Biochemist: This site on bacterial 4-oxalocrotonate tautomerase mixes greasy strand and helix side chains with charged groups and open backbone. How does an antibody Fv cover the hydrocarbon without stranding the polar atoms?

The target sequence is MIVYKCLVNGRIAEPARERVREGLQRINAARFGVPPESLSVEFTEVAPGLWFTAGEPSQASMVLGSVPAGTDQPSRIALMDEVARMFSEITGAPYHDVMVVAADRSGA

The starting Fv is VH: QVQLQQSGAEVKKPGESLKISCEASGYTFTDYSIGWVRQMPGKGLEWMGIIDPYRSRTRYSPPFQGQVTITADRSITTAYLEWSSLKASDTAMYYCARNSGPRGPNGFDPWGQGTLVTVSS VL: DIQMTQSPDSLAVSLGERATINCESSQTLSIGNLDVYFLAWYQQKPGQPPKLLISWASNRASGVPDRFSGSGSGTSFTLTISSLQAEDVAVYYCQQDIFGTYTFGQGTRLEIK

Here is the predicted structure of the unmutated complex.
Amino acid sequence: MIVYKCLVNGRIAEPARERVREGLQRINAARFGVPPESLSVEFTEVAPGLWFTAGEPSQASMVLGSVPAGTDQPSRIALMDEVARMFSEITGAPYHDVMVVAADRSGA
Amino acid sequence: QVQLQQSGAEVKKPGESLKISCEASGYTFTDYSIGWVRQMPGKGLEWMGIIDPYRSRTRYSPPFQGQVTITADRSITTAYLEWSSLKASDTAMYYCARNSGPRGPNGFDPWGQGTLVTVSS
Amino acid sequence: DIQMTQSPDSLAVSLGERATINCESSQTLSIGNLDVYFLAWYQQKPGQPPKLLISWASNRASGVPDRFSGSGSGTSFTLTISSLQAEDVAVYYCQQDIFGTYTFGQGTRLEIK
């Protein structure tokens, strides 16, 4: 089971959560052949003023995900960019406020 | 090809002003942050600050807050590090470095070649 | 302020042997219960700028040989060179990059014994 984790700056209602989940499933299926049912998404809402970067309140939302081990840098950046744009379009968060982590999946 | 090209070495006297540059190429300038790192002779790396060129928003490490100014010019894809009044203790190698991936804590890659600043009477 | 402390300050390792460098942070380098740690490792050879080796504690950067690996969690991290080569003589730095700050460790100098 592949788990993406979204830290949302503010609120995210159930319809938007479903659209983000479906978007992540589609992107991973198209880029890496990941079956949609093998990818789940967890959401954590962070109230404004409760998430800080460098001691100041952060405006960032973060999508923490993974790619297959050994994925090259251009493919990794392309995934990160597509995820950021999809998240931005669905949630209304500005594109430049969406951080994406796409680490190699842990070896088994 | 992503490159960061820094301005040449400087020899200055205490009290003089200085602005060194870091010209970026090979990528969309506003999609990545650029940091500045000091390395004093024989010493380790010290993060000075970072700029988001999309917002022109800077963040400084506490020891450097108020000591230097970091700016960027989007029209020529260049970041700057500036002193209004140099001290002998500012003698060091200065590197610019870019986030290795867009929008995120990804480490710094690539780095500029460095600018040696020498401040002496 | 997050403080980063490396150990040892220097070490000498025979060619082909394993080199191990440790890095301790004053705070956990993750957000919540996430299995991602915001720690990077760099290699700096004499007269050269630093080069990124590892991001997110264990993610090898493009073009970095697979003899380099990173591990660790929480506040304690390790860089391992599985079979030391002559070209690996350098100073190694860890760095946290969580919450918009970028503190480096003091560096570890690696030499061939």

Structural biologist: We can take it swap by swap, though every structure and binding outcome here is computed rather than measured. H: and L: mark the binder's heavy and light chains, and unprefixed residues are the target's. Numbering runs sequentially along each chain, not by an antibody scheme.

Biochemist: L:Gly32 in CDR-L1 has no steady contact, and L:Thr101 in CDR-L3 rests on Ala54. Might the L:Gly32Phe + L:Thr101Leu variant be expected to bind more poorly than the start?

Structural biologist: No, it should bind better, and it becomes the running best. The phenylalanine meets Leu7, Val46 and Trp51, while the leucine stays on Ala54. Covering that hydrophobic patch probably helps, though neither swap can be credited alone.

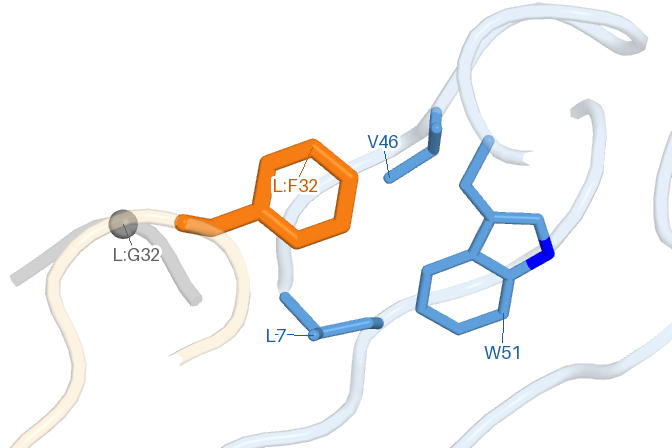
L:Gly32Phe beside Leu7, Val46 and Trp51, with the old residue gray, the new one orange and the target's residues blue. Each close-up shows one of several predicted models, with close polar atoms joined by dashes; the text goes by what most predictions agree on, which may be fewer bonds.

Biochemist: H:Ser33 in CDR-H1 and H:Gly101 in CDR-H3 both lack steady contacts. Does H:Ser33Trp + H:Gly101Ser do anything to binding at all?

Structural biologist: Yes, predicted binding strengthens, and both swaps carry forward. The serine lies against helix residue Met80, the tryptophan only grazes Met99, and the pose shifts, restoring CDR-H3 contacts with Gln73 and Ile77. The gain may owe something to that reseating.

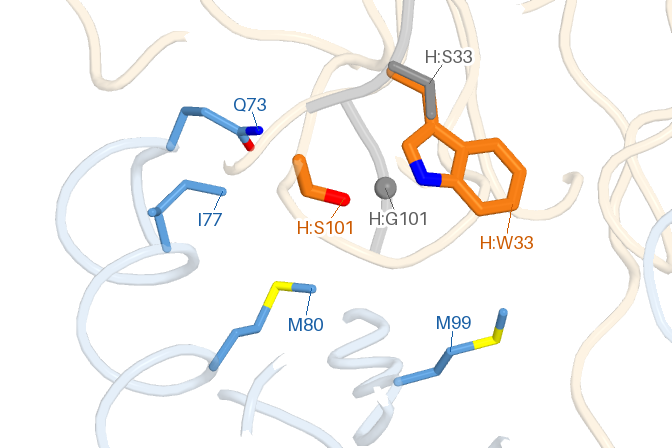
H:Ser33Trp + H:Gly101Ser with Gln73, Ile77, Met80 and Met99, the old binder overlaid on the new pose.

Biochemist: Near that serine on Met80, H:Arg103 lies against Tyr95 and His96, hydrogen bonding to the Tyr95 side chain and the backbones of Tyr95 and Val98. Does H:Ser101Gln + H:Arg103Asn bind more tightly or more loosely than the running best?

Structural biologist: Neither; it is predicted to bind about as well, so the running best stands. Asparagine keeps those backbone bonds, and glutamine touches Met80 and bonds to the Val100 backbone, though H:Pro102 leaves Ile77. A small amide can apparently do much of arginine's job here.

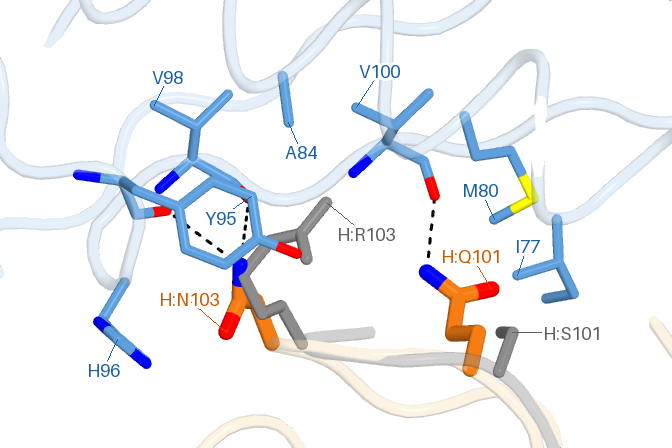
H:Ser101Gln + H:Arg103Asn with Met80, Tyr95, His96, Val98 and Val100.

Biochemist: L:Trp56 in CDR-L2 spans Met80, Val101, Ala102 and Ala103. Changing it along with the arginine at Tyr95, does H:Arg103Gln + L:Trp56Phe reduce binding?

Structural biologist: Yes, predicted binding falls sharply, and the pair is dropped. Of the tryptophan's partners, phenylalanine keeps only Val101. Glutamine reaches Met80, Ala84, Met99 and Val100 and still bonds to Tyr95, but loses the backbone bonds. Either loss could contribute.

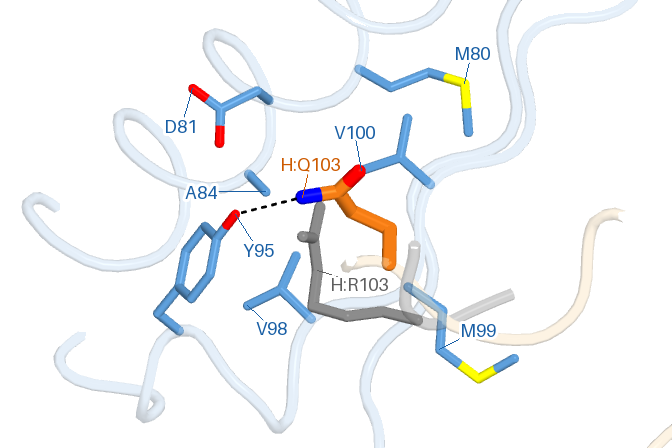
H:Arg103Gln among Met80, Ala84, Tyr95, Met99 and Val100.

Biochemist: L:Phe32 now touches Leu7 and Trp51, and H:Arg103 still holds Tyr95 and Val98. How would binding shift with H:Arg103His + L:Phe32Leu?

Structural biologist: It would probably not shift, so neither is kept. Histidine bonds to Asp81, Tyr95 and the Val98 and Val100 backbones. Leucine keeps Leu7 and trades Trp51 for Lys5 and Leu64. The new contacts may simply offset those given up.

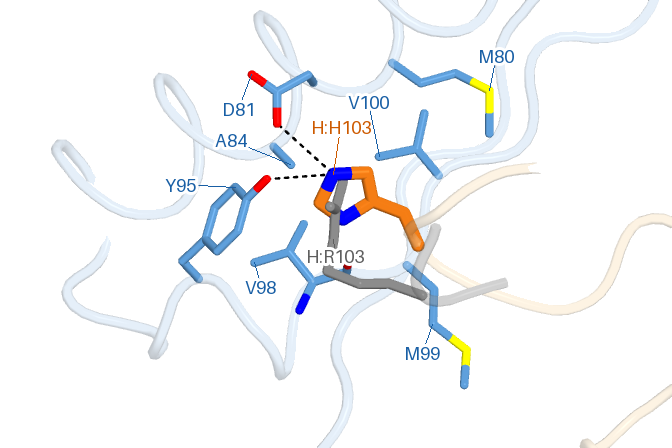
H:Arg103His among Met80, Asp81, Tyr95, Val98 and Val100.

Biochemist: L:Val36 sits on Leu64 and Val101, along the loop from the phenylalanine on Leu7 and Trp51. How does L:Phe32Leu + L:Val36Thr change affinity?

Structural biologist: Predicted affinity is about unchanged, and the running best stays. Leucine contacts Lys5, Leu7, Thr44 and Leu64, while threonine meets Val101 and Ala103. This strand surface seems to accept more than one packing arrangement.

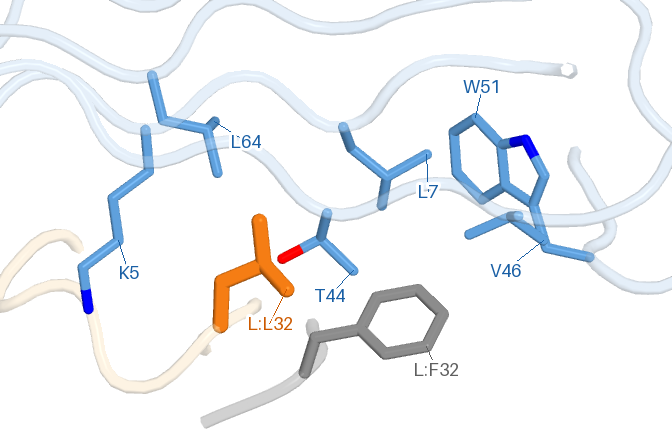
L:Phe32Leu with Lys5, Leu7, Thr44, Trp51 and Leu64.

Biochemist: L:Leu101 leans on Ala54. Might the L:Leu101Lys variant be expected to bind more poorly?

Structural biologist: No, binding should be similar, and leucine stays. Lysine also leans on Ala54, presumably because its hydrocarbon stem is enough for so small a partner.

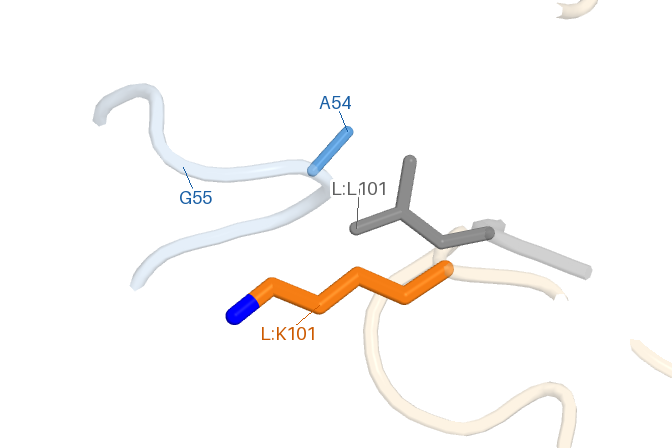
L:Leu101Lys beside Ala54 and Gly55.

Biochemist: H:Arg59 in CDR-H2 touches Ala54, bonds to its backbone and forms a salt bridge with Glu56. Does H:Arg59Val do anything to binding?

Structural biologist: Not really; it is computed to be neutral and is not adopted. Valine retains just the packing against Ala54. The polar contacts may earn little more than it costs to strip water from them.

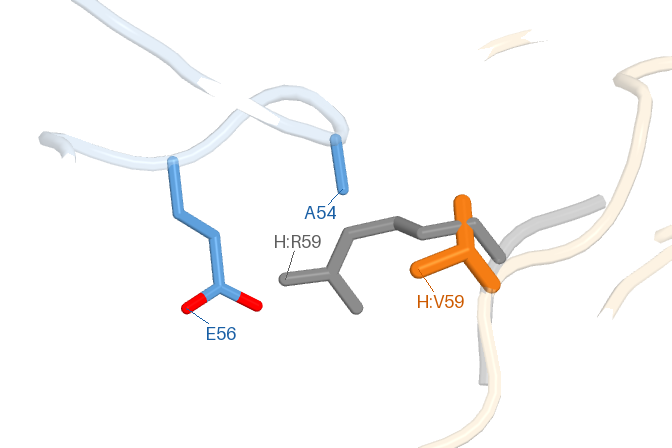
H:Arg59Val beside Ala54 and Glu56.

Biochemist: Back at the arginine bonded to Tyr95 and Val98, does H:Arg103Leu bind more tightly or more loosely than the running best?

Structural biologist: More loosely, by prediction, so arginine remains. Leucine nestles against Met80, Ala84, Tyr95 and Val100 and pairs backbones with Val100, but its side chain cannot hydrogen bond. The neutral asparagine and histidine variants keep the Val98 backbone bond, while the glutamine and leucine variants lose it, suggesting that it matters.

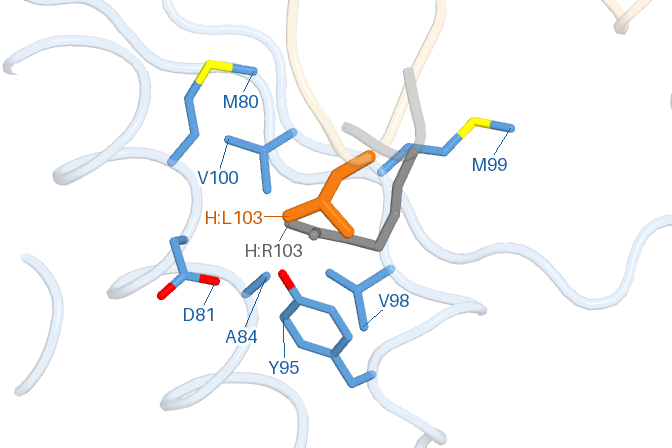
H:Arg103Leu among Met80, Ala84, Tyr95, Val98 and Val100.

Biochemist: H:Arg55, also in CDR-H2, forms a salt bridge with Asp97, as H:Arg59 does with Glu56. How would binding shift with H:Arg55Asn + H:Arg59Phe?

Structural biologist: No real shift is expected, and the running best holds. Asparagine finds no steady partner, and phenylalanine rests on Ala54. Both bridges look dispensable, although new H:Arg103 contacts with Met80, Ala84 and Val100 could be compensating.

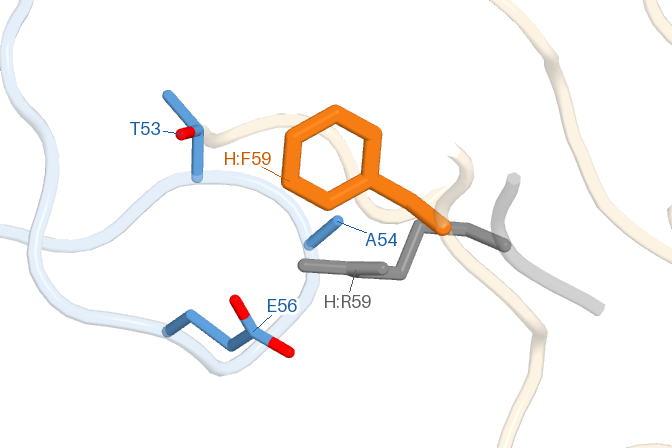
H:Arg59Phe beside Thr53, Ala54 and Glu56.

Biochemist: L:Asn59 in CDR-L2 touches Ala103 and Asp104 and bonds to the Asp104 backbone. How does L:Asn59Thr change affinity?

Structural biologist: It raises predicted affinity and joins the running best. Threonine keeps the bond and the packing at Asp104 but adds no partner, so the contacts don't explain the gain.

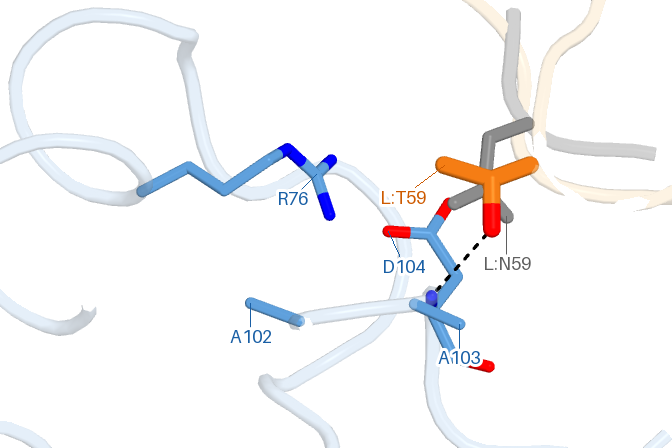
L:Asn59Thr with Arg76, Ala102, Ala103 and Asp104.

Biochemist: L:Leu34 in CDR-L1 lies against Lys5 and Leu64. Might L:Leu34Gln be expected to bind more poorly?

Structural biologist: No, better binding is expected, and the swap carries forward. Glutamine still touches Leu64 and now hydrogen bonds to Lys5. That plausibly suits a border between greasy and charged surface, since its amide offers the lysine an acceptor.

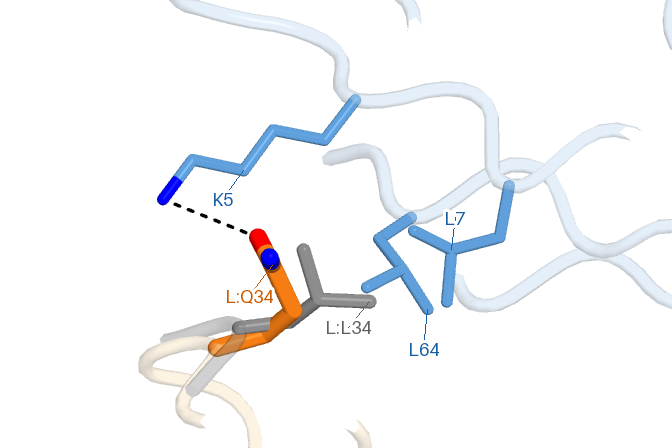
L:Leu34Gln with Lys5, Leu7 and Leu64.

Biochemist: Return to the tryptophan spanning Met80 and Val101 through Ala103. Does L:Trp56Phe do anything by itself?

Structural biologist: Yes, it greatly weakens predicted binding, so tryptophan stays. The smaller ring keeps Val101 and Ala103 but loses Met80 and Ala102, and CDR-L1 sheds some packing too. The broad indole seems necessary to bridge helix and strand, and its loss could explain the earlier drop alongside H:Arg103Gln.

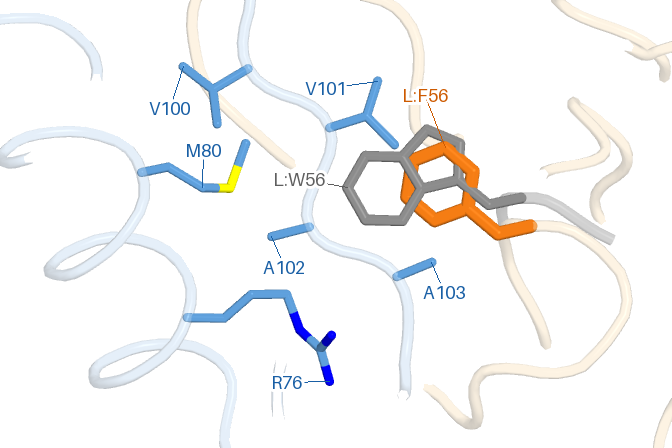
L:Trp56Phe with Met80, Val101, Ala102 and Ala103.

Biochemist: With H:Arg55 paired to Asp97 and L:Thr59 on Asp104, does H:Arg55Lys + L:Thr59Asn reduce binding?

Structural biologist: Yes, modelled binding drops, and neither is kept. Lysine preserves the salt bridge and asparagine the Asp104 contacts, so those offer no explanation. Undoing the favorable threonine swap is the likelier cause, though lysine may contribute.

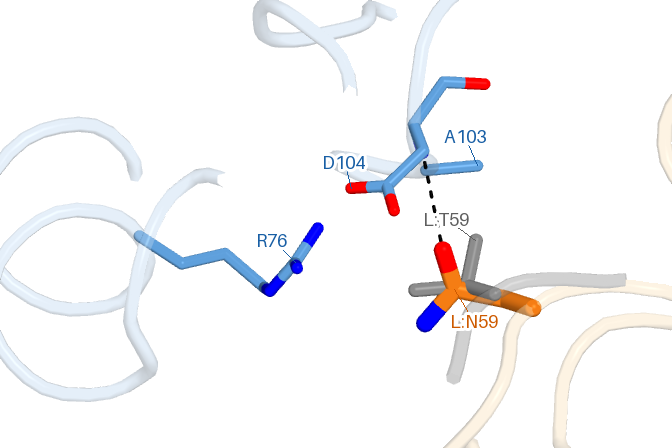
L:Thr59Asn with Arg76, Ala103 and Asp104.

Biochemist: L:Ile31 rests on Trp51 and Met62, while L:Gln34 bonds to Lys5 and touches Leu64. How would binding shift with L:Ile31Thr + L:Gln34Leu?

Structural biologist: It would be expected to weaken, so the running best is unchanged. Threonine makes no lasting contact, and leucine keeps only Leu64. Losing the Lys5 bond probably hurts, and uncovering the hydrophobic patch may add to it.

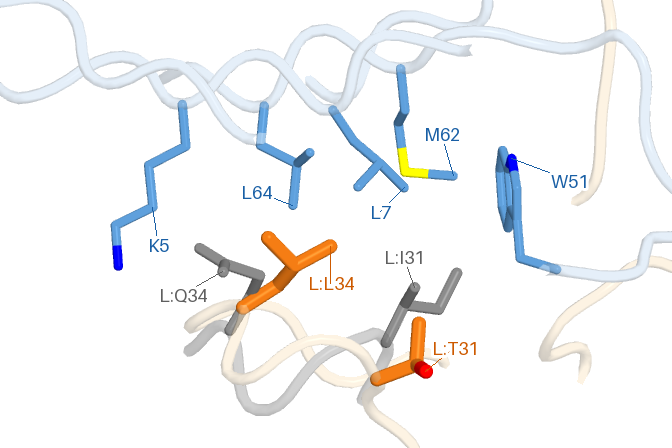
L:Ile31Thr + L:Gln34Leu with Lys5, Trp51, Met62 and Leu64.

Biochemist: Take the glutamine on Lys5 and Leu64 and the threonine on Asp104. How does L:Gln34Tyr + L:Thr59Lys change affinity?

Structural biologist: It lowers predicted affinity a great deal, and the pair is set aside. Tyrosine reaches Leu64, Ala103 and the Gly65 backbone but abandons Lys5. Lysine touches Gln73 and trades the Asp104 backbone bond for a salt bridge, landing near Arg76. Lost hydrogen bonds and repulsion between positive charges may both count.

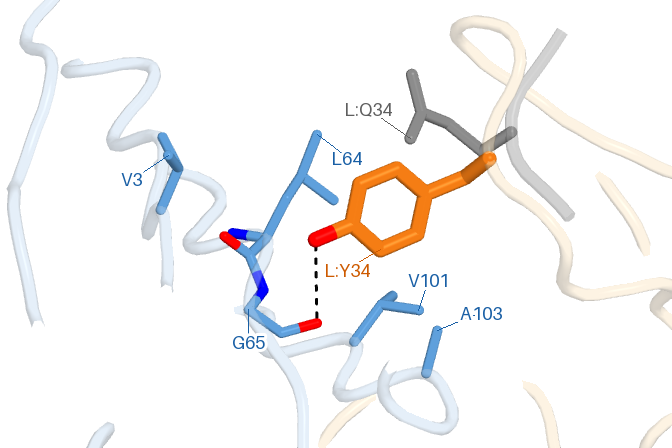
L:Gln34Tyr with Leu64, Gly65 and Ala103, the old binder overlaid on the new pose.

Biochemist: Which design comes out best overall?

Structural biologist: The one carrying H:Ser33Trp + H:Gly101Ser + L:Gly32Phe + L:Leu34Gln + L:Asn59Thr + L:Thr101Leu. It is predicted to bind far better than the start, with a confidently modelled interface.

Its sequence is VH: QVQLQQSGAEVKKPGESLKISCEASGYTFTDYWIGWVRQMPGKGLEWMGIIDPYRSRTRYSPPFQGQVTITADRSITTAYLEWSSLKASDTAMYYCARNSSPRGPNGFDPWGQGTLVTVSS VL: DIQMTQSPDSLAVSLGERATINCESSQTLSIFNQDVYFLAWYQQKPGQPPKLLISWASTRASGVPDRFSGSGSGTSFTLTISSLQAEDVAVYYCQQDIFGLYTFGQGTRLEIK

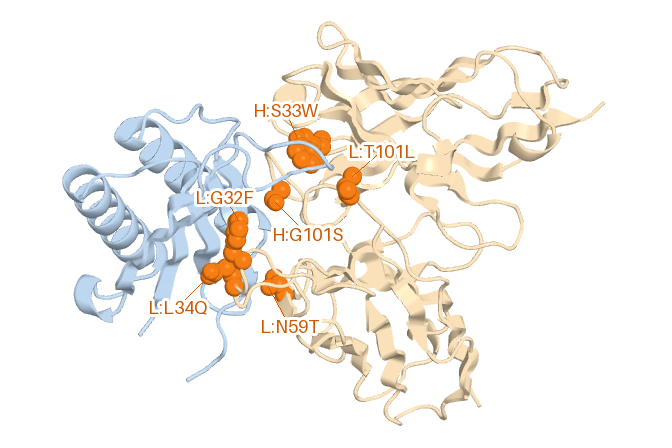
The whole final complex, with the target pale blue, the binder pale orange and side chains that differ from the start as orange spheres.

Biochemist: So what does this target want from a binder?

Structural biologist: The predictions favor broad hydrophobic cover with well-placed hydrogen bonds around it. The clearest preferences are L:Trp56 across Met80 and the Val101 strand, L:Gln34 accepting a bond from Lys5, and compact, polar L:Thr59 at Asp104. H:103 appears to need a donor that reaches the Val98 backbone, such as arginine. Paired swaps also point, less firmly, to hydrophobic side chains at L:31 and L:32 near Trp51 and Leu7, and to H:Trp33 together with H:Ser101.

H:59 and L:101, both on Ala54, tolerate varied side chains, and the CDR-H2 salt bridges seem to add little. The predictions argue against shrinking L:Trp56, putting a purely greasy side chain at H:103, or combining a bulky ring at L:34 with a positive charge at L:59 beside Arg76.